Q: The target is a HEPN domain-containing protein from Hyphomicrobiales, with this sequence: MAFGMRRSDLQAMAQAKLDDATILLAHGRFSNAYYLAGYAVELGLKACIAAQVNAETIPDKEFIKKIYSHVFPELIGLAGLAAEFKRRKDENPAFAANWAIVSEWSPDVRYEQRDPMSAQLMLQAIIEPERGVLPWIKTFW

The starting minibinder has 66 residues: DADDAAEIAEKLIIAILRAYRAARRRSSSDDEDGDSSDDFNRPLFELIRMLKMLFEELYRRRRRRQ

Folding the sequences together gives this model.
């Protein structure tokens, strides 16, 4: 969308970032694994936003500004998923726990060093079958 | 109720992660012989896994009582 990218491009990039993060984790590159894993979530949420864009309407200025956000709750809201997200957390405490792990991420982590456990927990919280953050995103992207 | 259980799960996980990071900073600065990262990290990973299972069970029990 914002960079001439289609919904399917965003989906593919999200998966590629996650695949790269998995490789980096396996090779002991914990800081970069953590960093890229968070971008996989961001790109997945942006794919959900692209699914909501109607070519028949002109988005307002606030919508346009927020698509460039790195703040996951803002992206969830733009994707129209706020109610679904609340329901998912309320009905699945393991998902809520995984979200808590993922929610600590921001782009500022590119300036930080991350330990092996933080990277492993982040990737697990994203990919865990049925209870992970990205599987949930994929049901809407 | 069930909504409270999910909120408690989130807050507890965040608190545990922050405590772990604080403890790791202290261990890293003082520990040269290196209790290796695998041994230190495995109990935390298992704790997180067990808490997820516990919260799921508590949620199921509260639903049955309603």
């Amino acid at each position: 969308m914002a960079f001439g990218m289609r919904r399917s491009d965003l989906q593919a990039m999200a998966q590629a970032k996650l695949d790269d993060a998995t490789i980096l984790l396996a090779h002991g590159r914990f800081s970069n694994a953590y960093y890229l894993a968070g971008y996989a979530v961001e790109l997945g949420l942006k794919a959900c936003i692209a699914a909501q864009v109607n070519a028949e309407t002109i988005p307002d200025k606030e919508f346009i500004k927020k698509i460039y956000s790195h703040v996951f709750p803002e992206l969830i809201g733009l994707a129209g998923l706020a109610a679904e997200f609340k329901r998912r957390k309320d009905e699945n405490p393991a998902f809520a726990a995984n979200w808590a792990i993922v929610s600590e991420w921001s782009p500022d982590v590119r300036y930080e060093q991350r330990d092996p456990m933080s990277a492993q927990l982040m990737l697990q919280a994203i990919i865990e079958p049925e209870r992970g953050v990205l599987p949930w995103i994929k049901t809407f992207w | 109720d069930a909504d409270d259980a999910a909120e408690i799960a989130e807050k507890l996980i965040i608190a545990i992660l922050r405590a772990y990071r604080a403890a790791r900073r202290r261990s890293s600065s003082d520990d040269e012989d290196g209790d290796s990262s695998d041994d230190f990290n495995r109990p935390l990973f298992e704790l997180i896994r067990m808490l997820k299972m516990l919260f799921e069970e508590l949620y199921r029990r509260r639903r049955r009582r309603q």

Where do they meet?

A: Two binder helices lie across the target's Ala97, Ala100, Ile101, Met117 and Leu121, a nonpolar patch bordered by charged residues. All structures and outcomes here are predictions, with no affinity measurements behind them.

Q: True or false: Arg21 to Leu with Phe55 to Ile weakens predicted binding.

A: True, by a wide margin. On the first helix, Arg21 starts near the target's like-charged Arg114; on the second, Phe55 rests against target Pro93. Removing a repulsion sounds helpful, but the variant has no reliable placement, so neither substitution can be singled out.

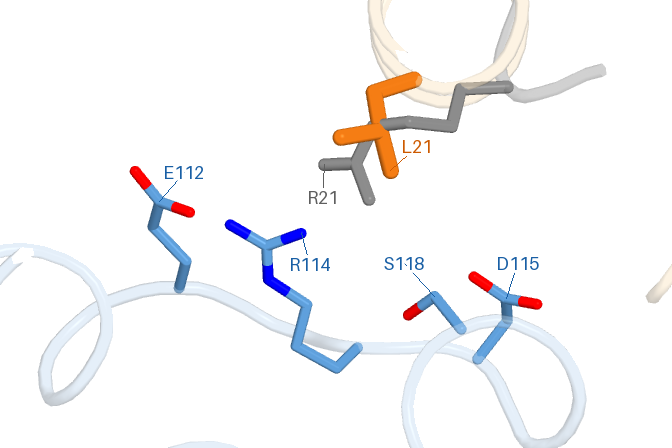
Arg21 to Leu near target Arg114 and Asp115, with the old side chain gray, the new one orange and target residues blue. Here and below, any dashes link polar atoms that lie close in one sampled model; the description keeps to bonds found in a majority of the models.

Q: After Asn41 to Ile and Tyr59 to Asn, does the binder bind more or less avidly?

A: Apparently neither; predicted binding looks unchanged. On the second helix, position 41 loses touch with target Met117, while Asn59 keeps target Pro93 and trades packing on Glu91 for a hydrogen bond to its backbone. Gains and losses may cancel. The starting design remains the incumbent, the best so far.

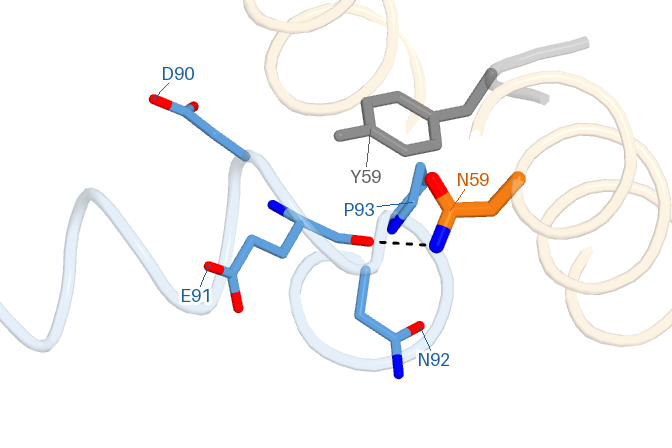
Tyr59 to Asn beside target Glu91 and Pro93.

Q: Do Phe45 to Trp and Glu56 to Val strengthen or weaken the complex?

A: They are predicted to weaken it. Both sit on the second helix, where Phe45 covers target Met117, Leu121 and Gln124, and Glu56 forms a salt bridge with target Arg131. Valine cannot make that bridge, but with no dependable model of the complex, the cause stays open.

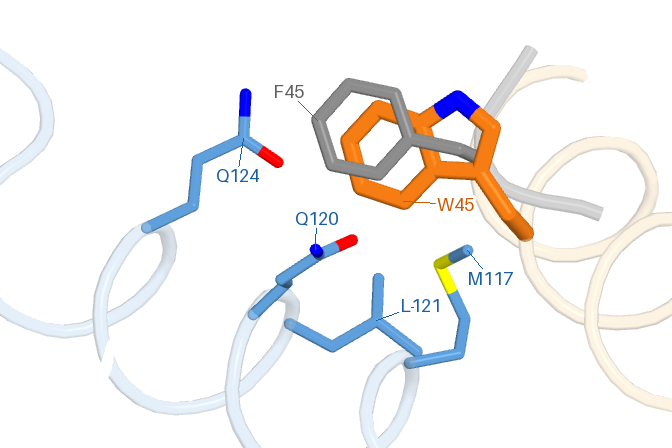
Phe45 to Trp among target Met117, Gln120, Leu121 and Gln124.

Q: True or false: Ser37 to Ile with Met53 to Glu weakens binding.

A: False, predicted binding becomes stronger. Neither second-helix position has a lasting target contact beforehand, and Ile37 still has none. Glu53 takes over the bridge to target Arg131, while the binder's Glu56 now hydrogen-bonds to the backbone of target Ala94. That added polar link may explain the gain. This becomes the incumbent.

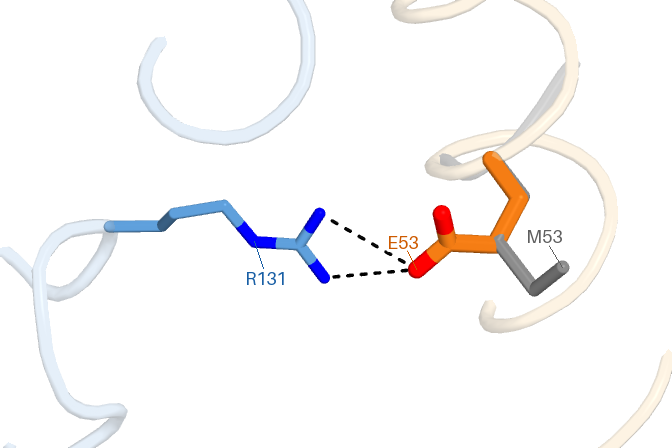
Met53 to Glu beside target Arg131.

Q: After Phe45 to Met, Glu53 to Arg and Phe55 to Trp, is binding more or less avid?

A: Much less avid, the prediction suggests, with no trustworthy pose. Arg53 puts a positive charge where the acid pairs with target Arg131, a plausible penalty. However, the rings against target Leu121 and Pro93 change too.

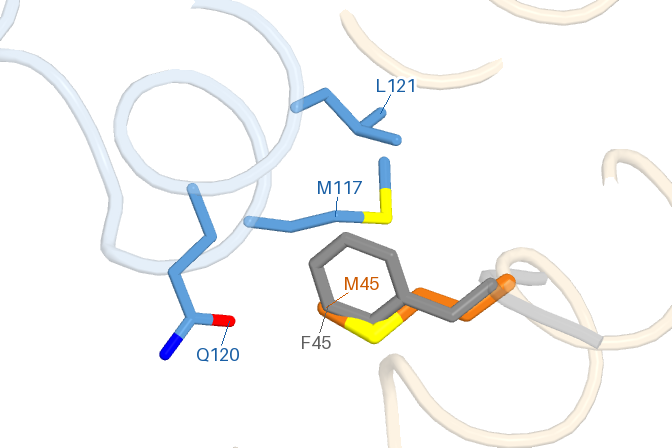
Phe45 to Met, laid onto the earlier design's pose, near target Met117, Gln120 and Leu121.

Q: Do Asp3 to Ala and Ala6 to Ser strengthen or weaken the complex?

A: They strengthen the modelled complex. At the start of the first helix, Ala3 still touches target Asp90 but no longer opposes its charge. Ser6 keeps its predecessor's contact with Asp90, reaches target Pro93 and hydrogen-bonds to the backbone of target Lys89 and Asp90. Either change could help, and both join the incumbent.

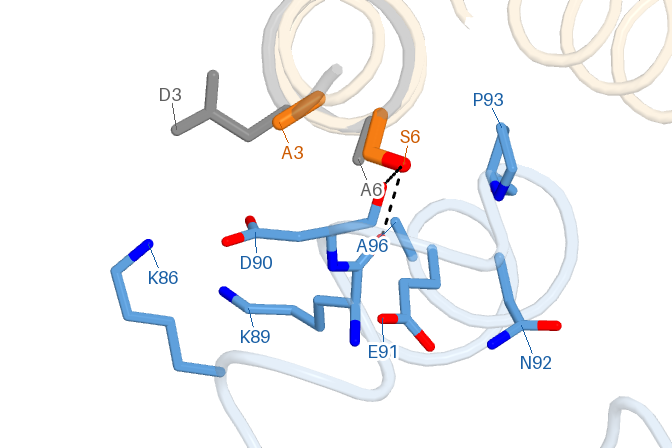
Asp3 to Ala and Ala6 to Ser near target Lys89, Asp90 and Pro93.

Q: True or false: Ile14 to Gln, Lys52 to Glu and Glu56 to Asn weaken binding.

A: True, predicted binding falls sharply and the placement becomes uncertain. In the incumbent, first-helix Ile14 lies on target Ala100, second-helix Lys52 bonds to target Asn98 and Glu128, and Glu56 holds Ala94's backbone. Turning Lys52 into an acid beside Glu128 is a likely problem, though this step cannot isolate it.

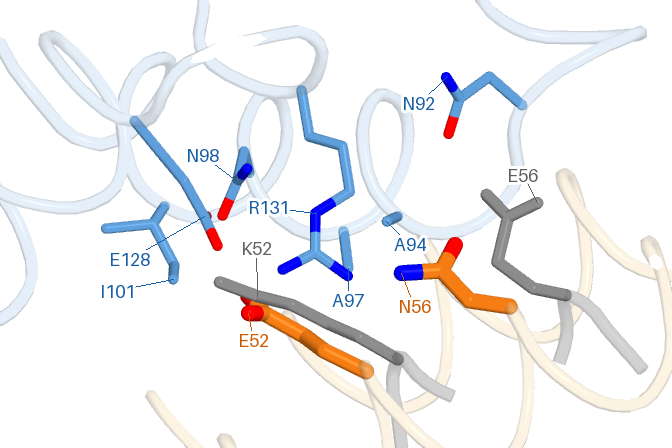
Lys52 to Glu and Glu56 to Asn near target Ala94, Asn98, Glu128 and Arg131.

Q: After Ala3 to Met and Arg21 to Gln, is binding more or less avid?

A: Less avid, going by the prediction. Met3 loses the contact with target Asp90. Gln21 escapes the repulsion from target Arg114 and hydrogen-bonds to target Ser118, while binder Arg18 pairs with target Glu104. These mostly favorable changes do not explain the decline.

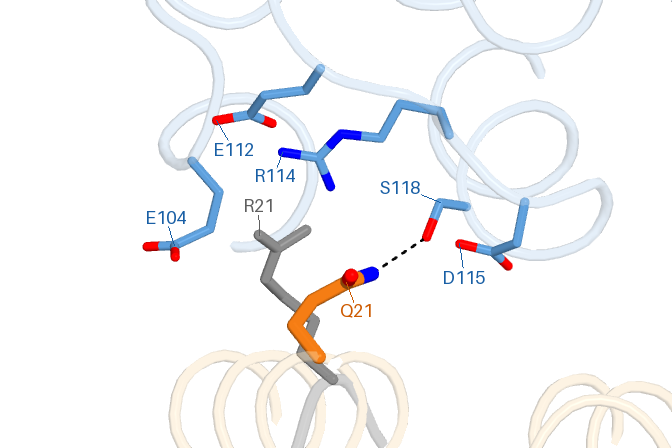
Arg21 to Gln near target Glu104, Arg114 and Ser118.

Q: Do Arg21 to Lys and Lys52 to Tyr strengthen or weaken the complex?

A: They weaken it greatly in the prediction, leaving no credible arrangement. Lys21 preserves the charge near target Arg114, whereas Tyr52 cannot form lysine's salt bridge with target Glu128. Losing that bridge may matter, although every variant replacing Arg21 also fares worse.

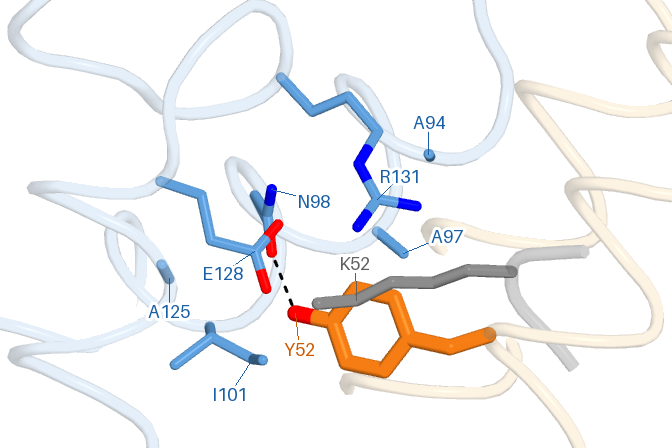
Lys52 to Tyr near target Ala97, Asn98 and Glu128.

Q: True or false: Tyr20 to Phe, Arg49 to Gln and Glu56 to Thr weaken binding.

A: False, binding is predicted to strengthen. First-helix Phe20 gives up tyrosine's hydrogen bond to target Asp115 but still lies against Asp115 and Met117. Second-helix position 49, previously unengaged, now hydrogen-bonds to target Gln124, as does binder Lys52, and binder Arg18 bridges to target Glu104. Thr56 loses the bond to target Ala94 and only grazes the surface. The new polar links may outweigh those losses. All three substitutions enter the incumbent.

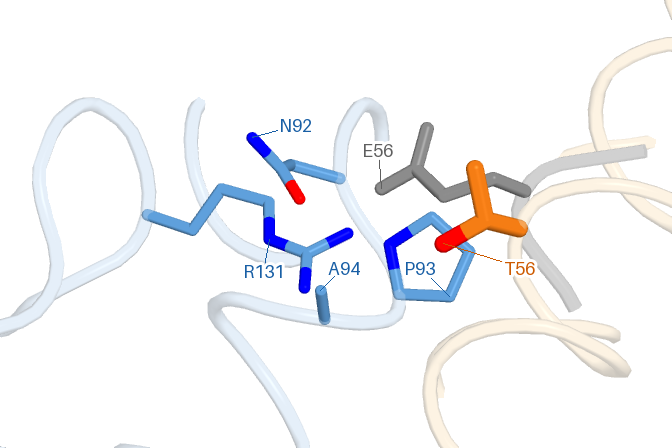
Glu56 to Thr near target Pro93, Ala94 and Arg131.

Q: After Glu10 to Gln and Leu44 to Phe, is binding more or less avid?

A: Less avid, as modelled. On the first helix, Gln10 loses the salt bridge to target Lys89 and shifts from target Ala100 to Ala96. On the second, Phe44 meets target Met117 as leucine does. The missing bridge seems the likelier cause.

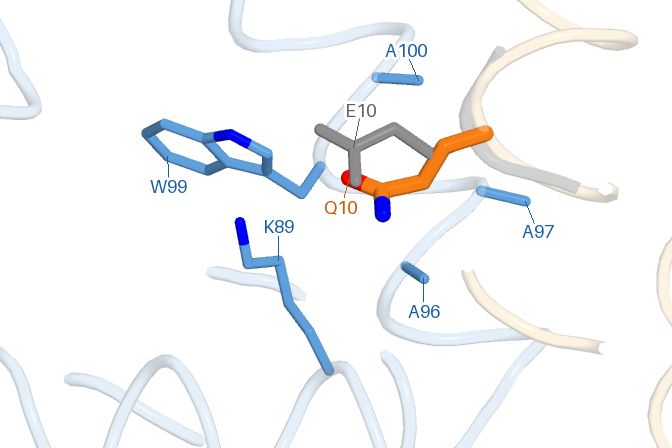
Glu10 to Gln near target Lys89, Ala96 and Ala100.

Q: Do Asn41 to Asp and Phe45 to Trp strengthen or weaken the complex?

A: They do neither, by prediction. Trp45 extends phenylalanine's coverage of target Gln120 and Leu121 to Met117 and Gln124. Asp41 stays on Met117 but brings an acid near target Asp115, possibly offsetting that packing. The incumbent stands.

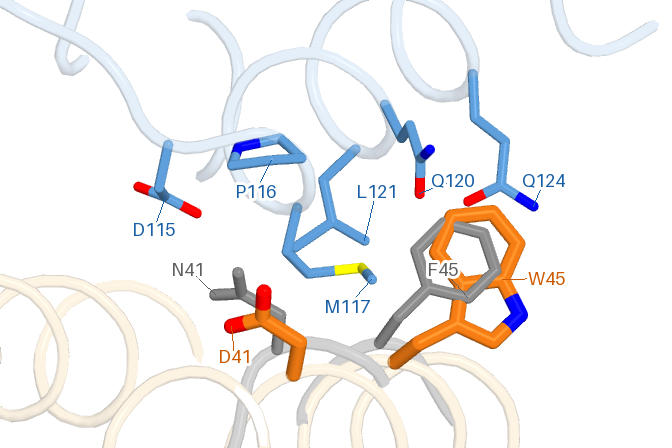
Phe45 to Trp and Asn41 to Asp near target Asp115, Met117, Leu121 and Gln124.

Q: True or false: Ile13 to Val, Ala23 to Glu and Phe45 to Trp weaken binding.

A: False; predicted binding barely shifts. On the first helix, the shorter Val13 keeps target Ala97 and Ala100 but loses Ile101, and position 23 stays clear of the target. Trp45 again spreads wider, while binder Phe20 loses target Met117. The packing appears merely redistributed.

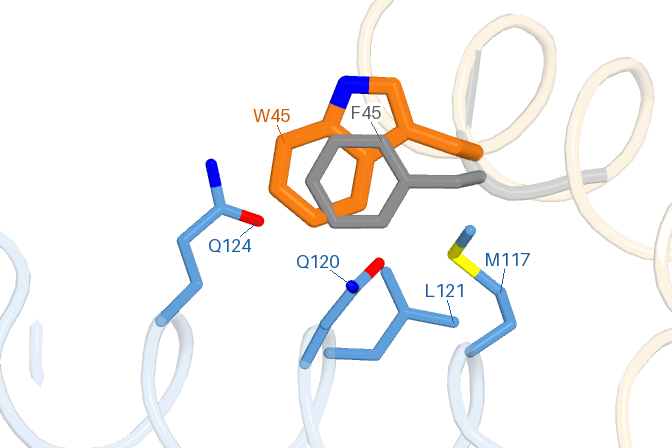
Phe45 to Trp against target Met117, Gln120, Leu121 and Gln124.

Q: After Glu10 to Lys and Tyr59 to Lys, is binding more or less avid?

A: Far less avid, the model indicates. Lys10 still touches target Ala100 but replaces the partner of target Lys89 with a like charge. Lys59 retains target Glu91 and Pro93 and adds a hydrogen bond to Asp90's backbone. Both variants lacking Glu10 decline, which points toward that salt bridge.

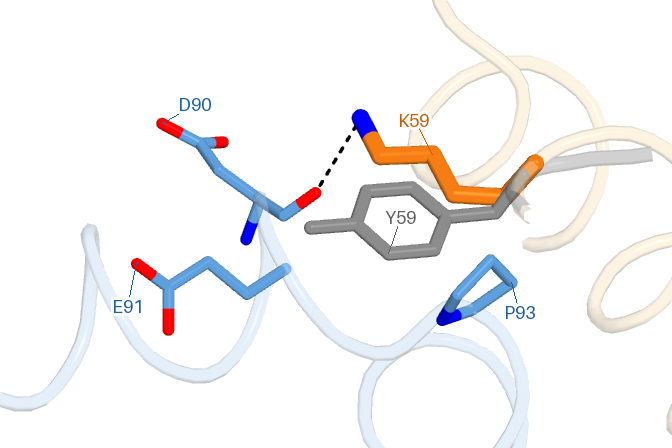
Tyr59 to Lys beside target Asp90, Glu91 and Pro93.

Q: Do Ile13 to Val and Phe45 to Trp, on their own, strengthen or weaken the complex?

A: Neither, in the prediction. Val13 again lets go of target Ile101 as Trp45 gains target Met117 and Gln124. The outcome matches the version carrying Glu23, so that substitution appears to contribute little.

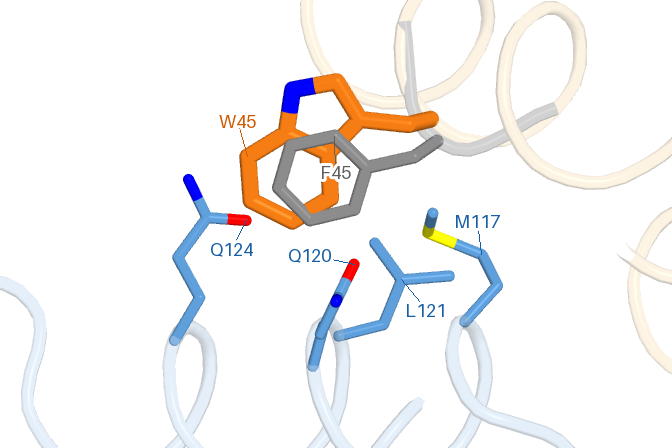
Phe45 to Trp beside target Met117, Gln120, Leu121 and Gln124.

Q: True or false: Asn41 to Asp, Leu44 to Thr and Phe55 to Tyr weaken binding.

A: False; computed binding hardly moves. Asp41 and Thr44 both keep target Met117, with Asp41 again near the like-charged Asp115. Tyr55 settles against target Pro93, which phenylalanine only brushes in the incumbent. These positions seem to have some latitude, and the incumbent stays.

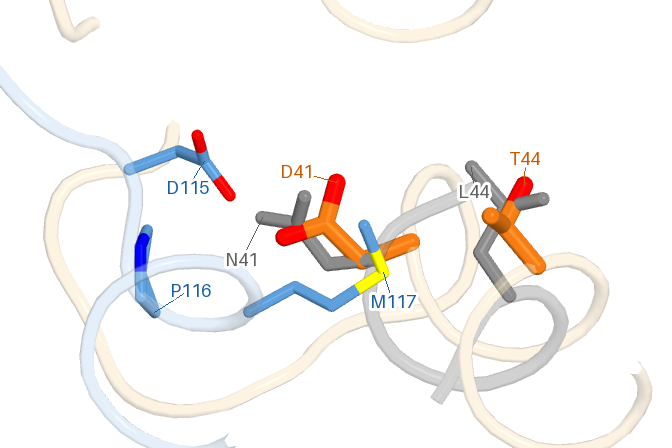
Asn41 to Asp and Leu44 to Thr near target Asp115, Pro116 and Met117.

Q: Which design comes out best?

A: The one carrying Ala3, Ser6, Phe20, Ile37, Gln49, Glu53 and Thr56. It has a confidently modelled interface and is predicted to bind far better than the start.

Its sequence is: DAADASEIAEKLIIAILRAFRAARRRSSSDDEDGDSIDDFNRPLFELIQMLKELFTELYRRRRRRQ

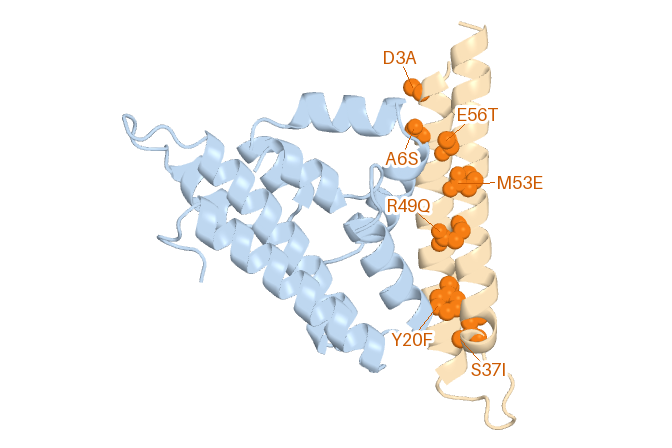
The final complex, with the target pale blue, the binder pale orange and side chains differing from the start as orange spheres.

Q: What does this target want from a binder?

A: The predictions favor a nonpolar center: binder Ile13, Ile14 and Leu17 over target Ala97, Ala100 and Ile101, and binder Phe20, Leu44, Phe45 and Ile48 over target Met117 and Leu121. Extra bulk at position 45 brings no clear gain in the combinations tried.

Around that center, they favor matched charges: binder Glu10 with target Lys89, Arg18 and Arg21 with Glu104, Lys52 with Glu128, and Glu53 with Arg131. Small, uncharged residues at binder positions 3 and 6 suit the edge around target Asp90, with Ser6 bonding to the backbone, and binder Gln49 suits target Gln124.

They disfavor reversing the charge at binder positions 10, 52 or 53, and replacing Arg21 despite its proximity to target Arg114. Each warning rests on combined substitutions, so individual effects remain inferences.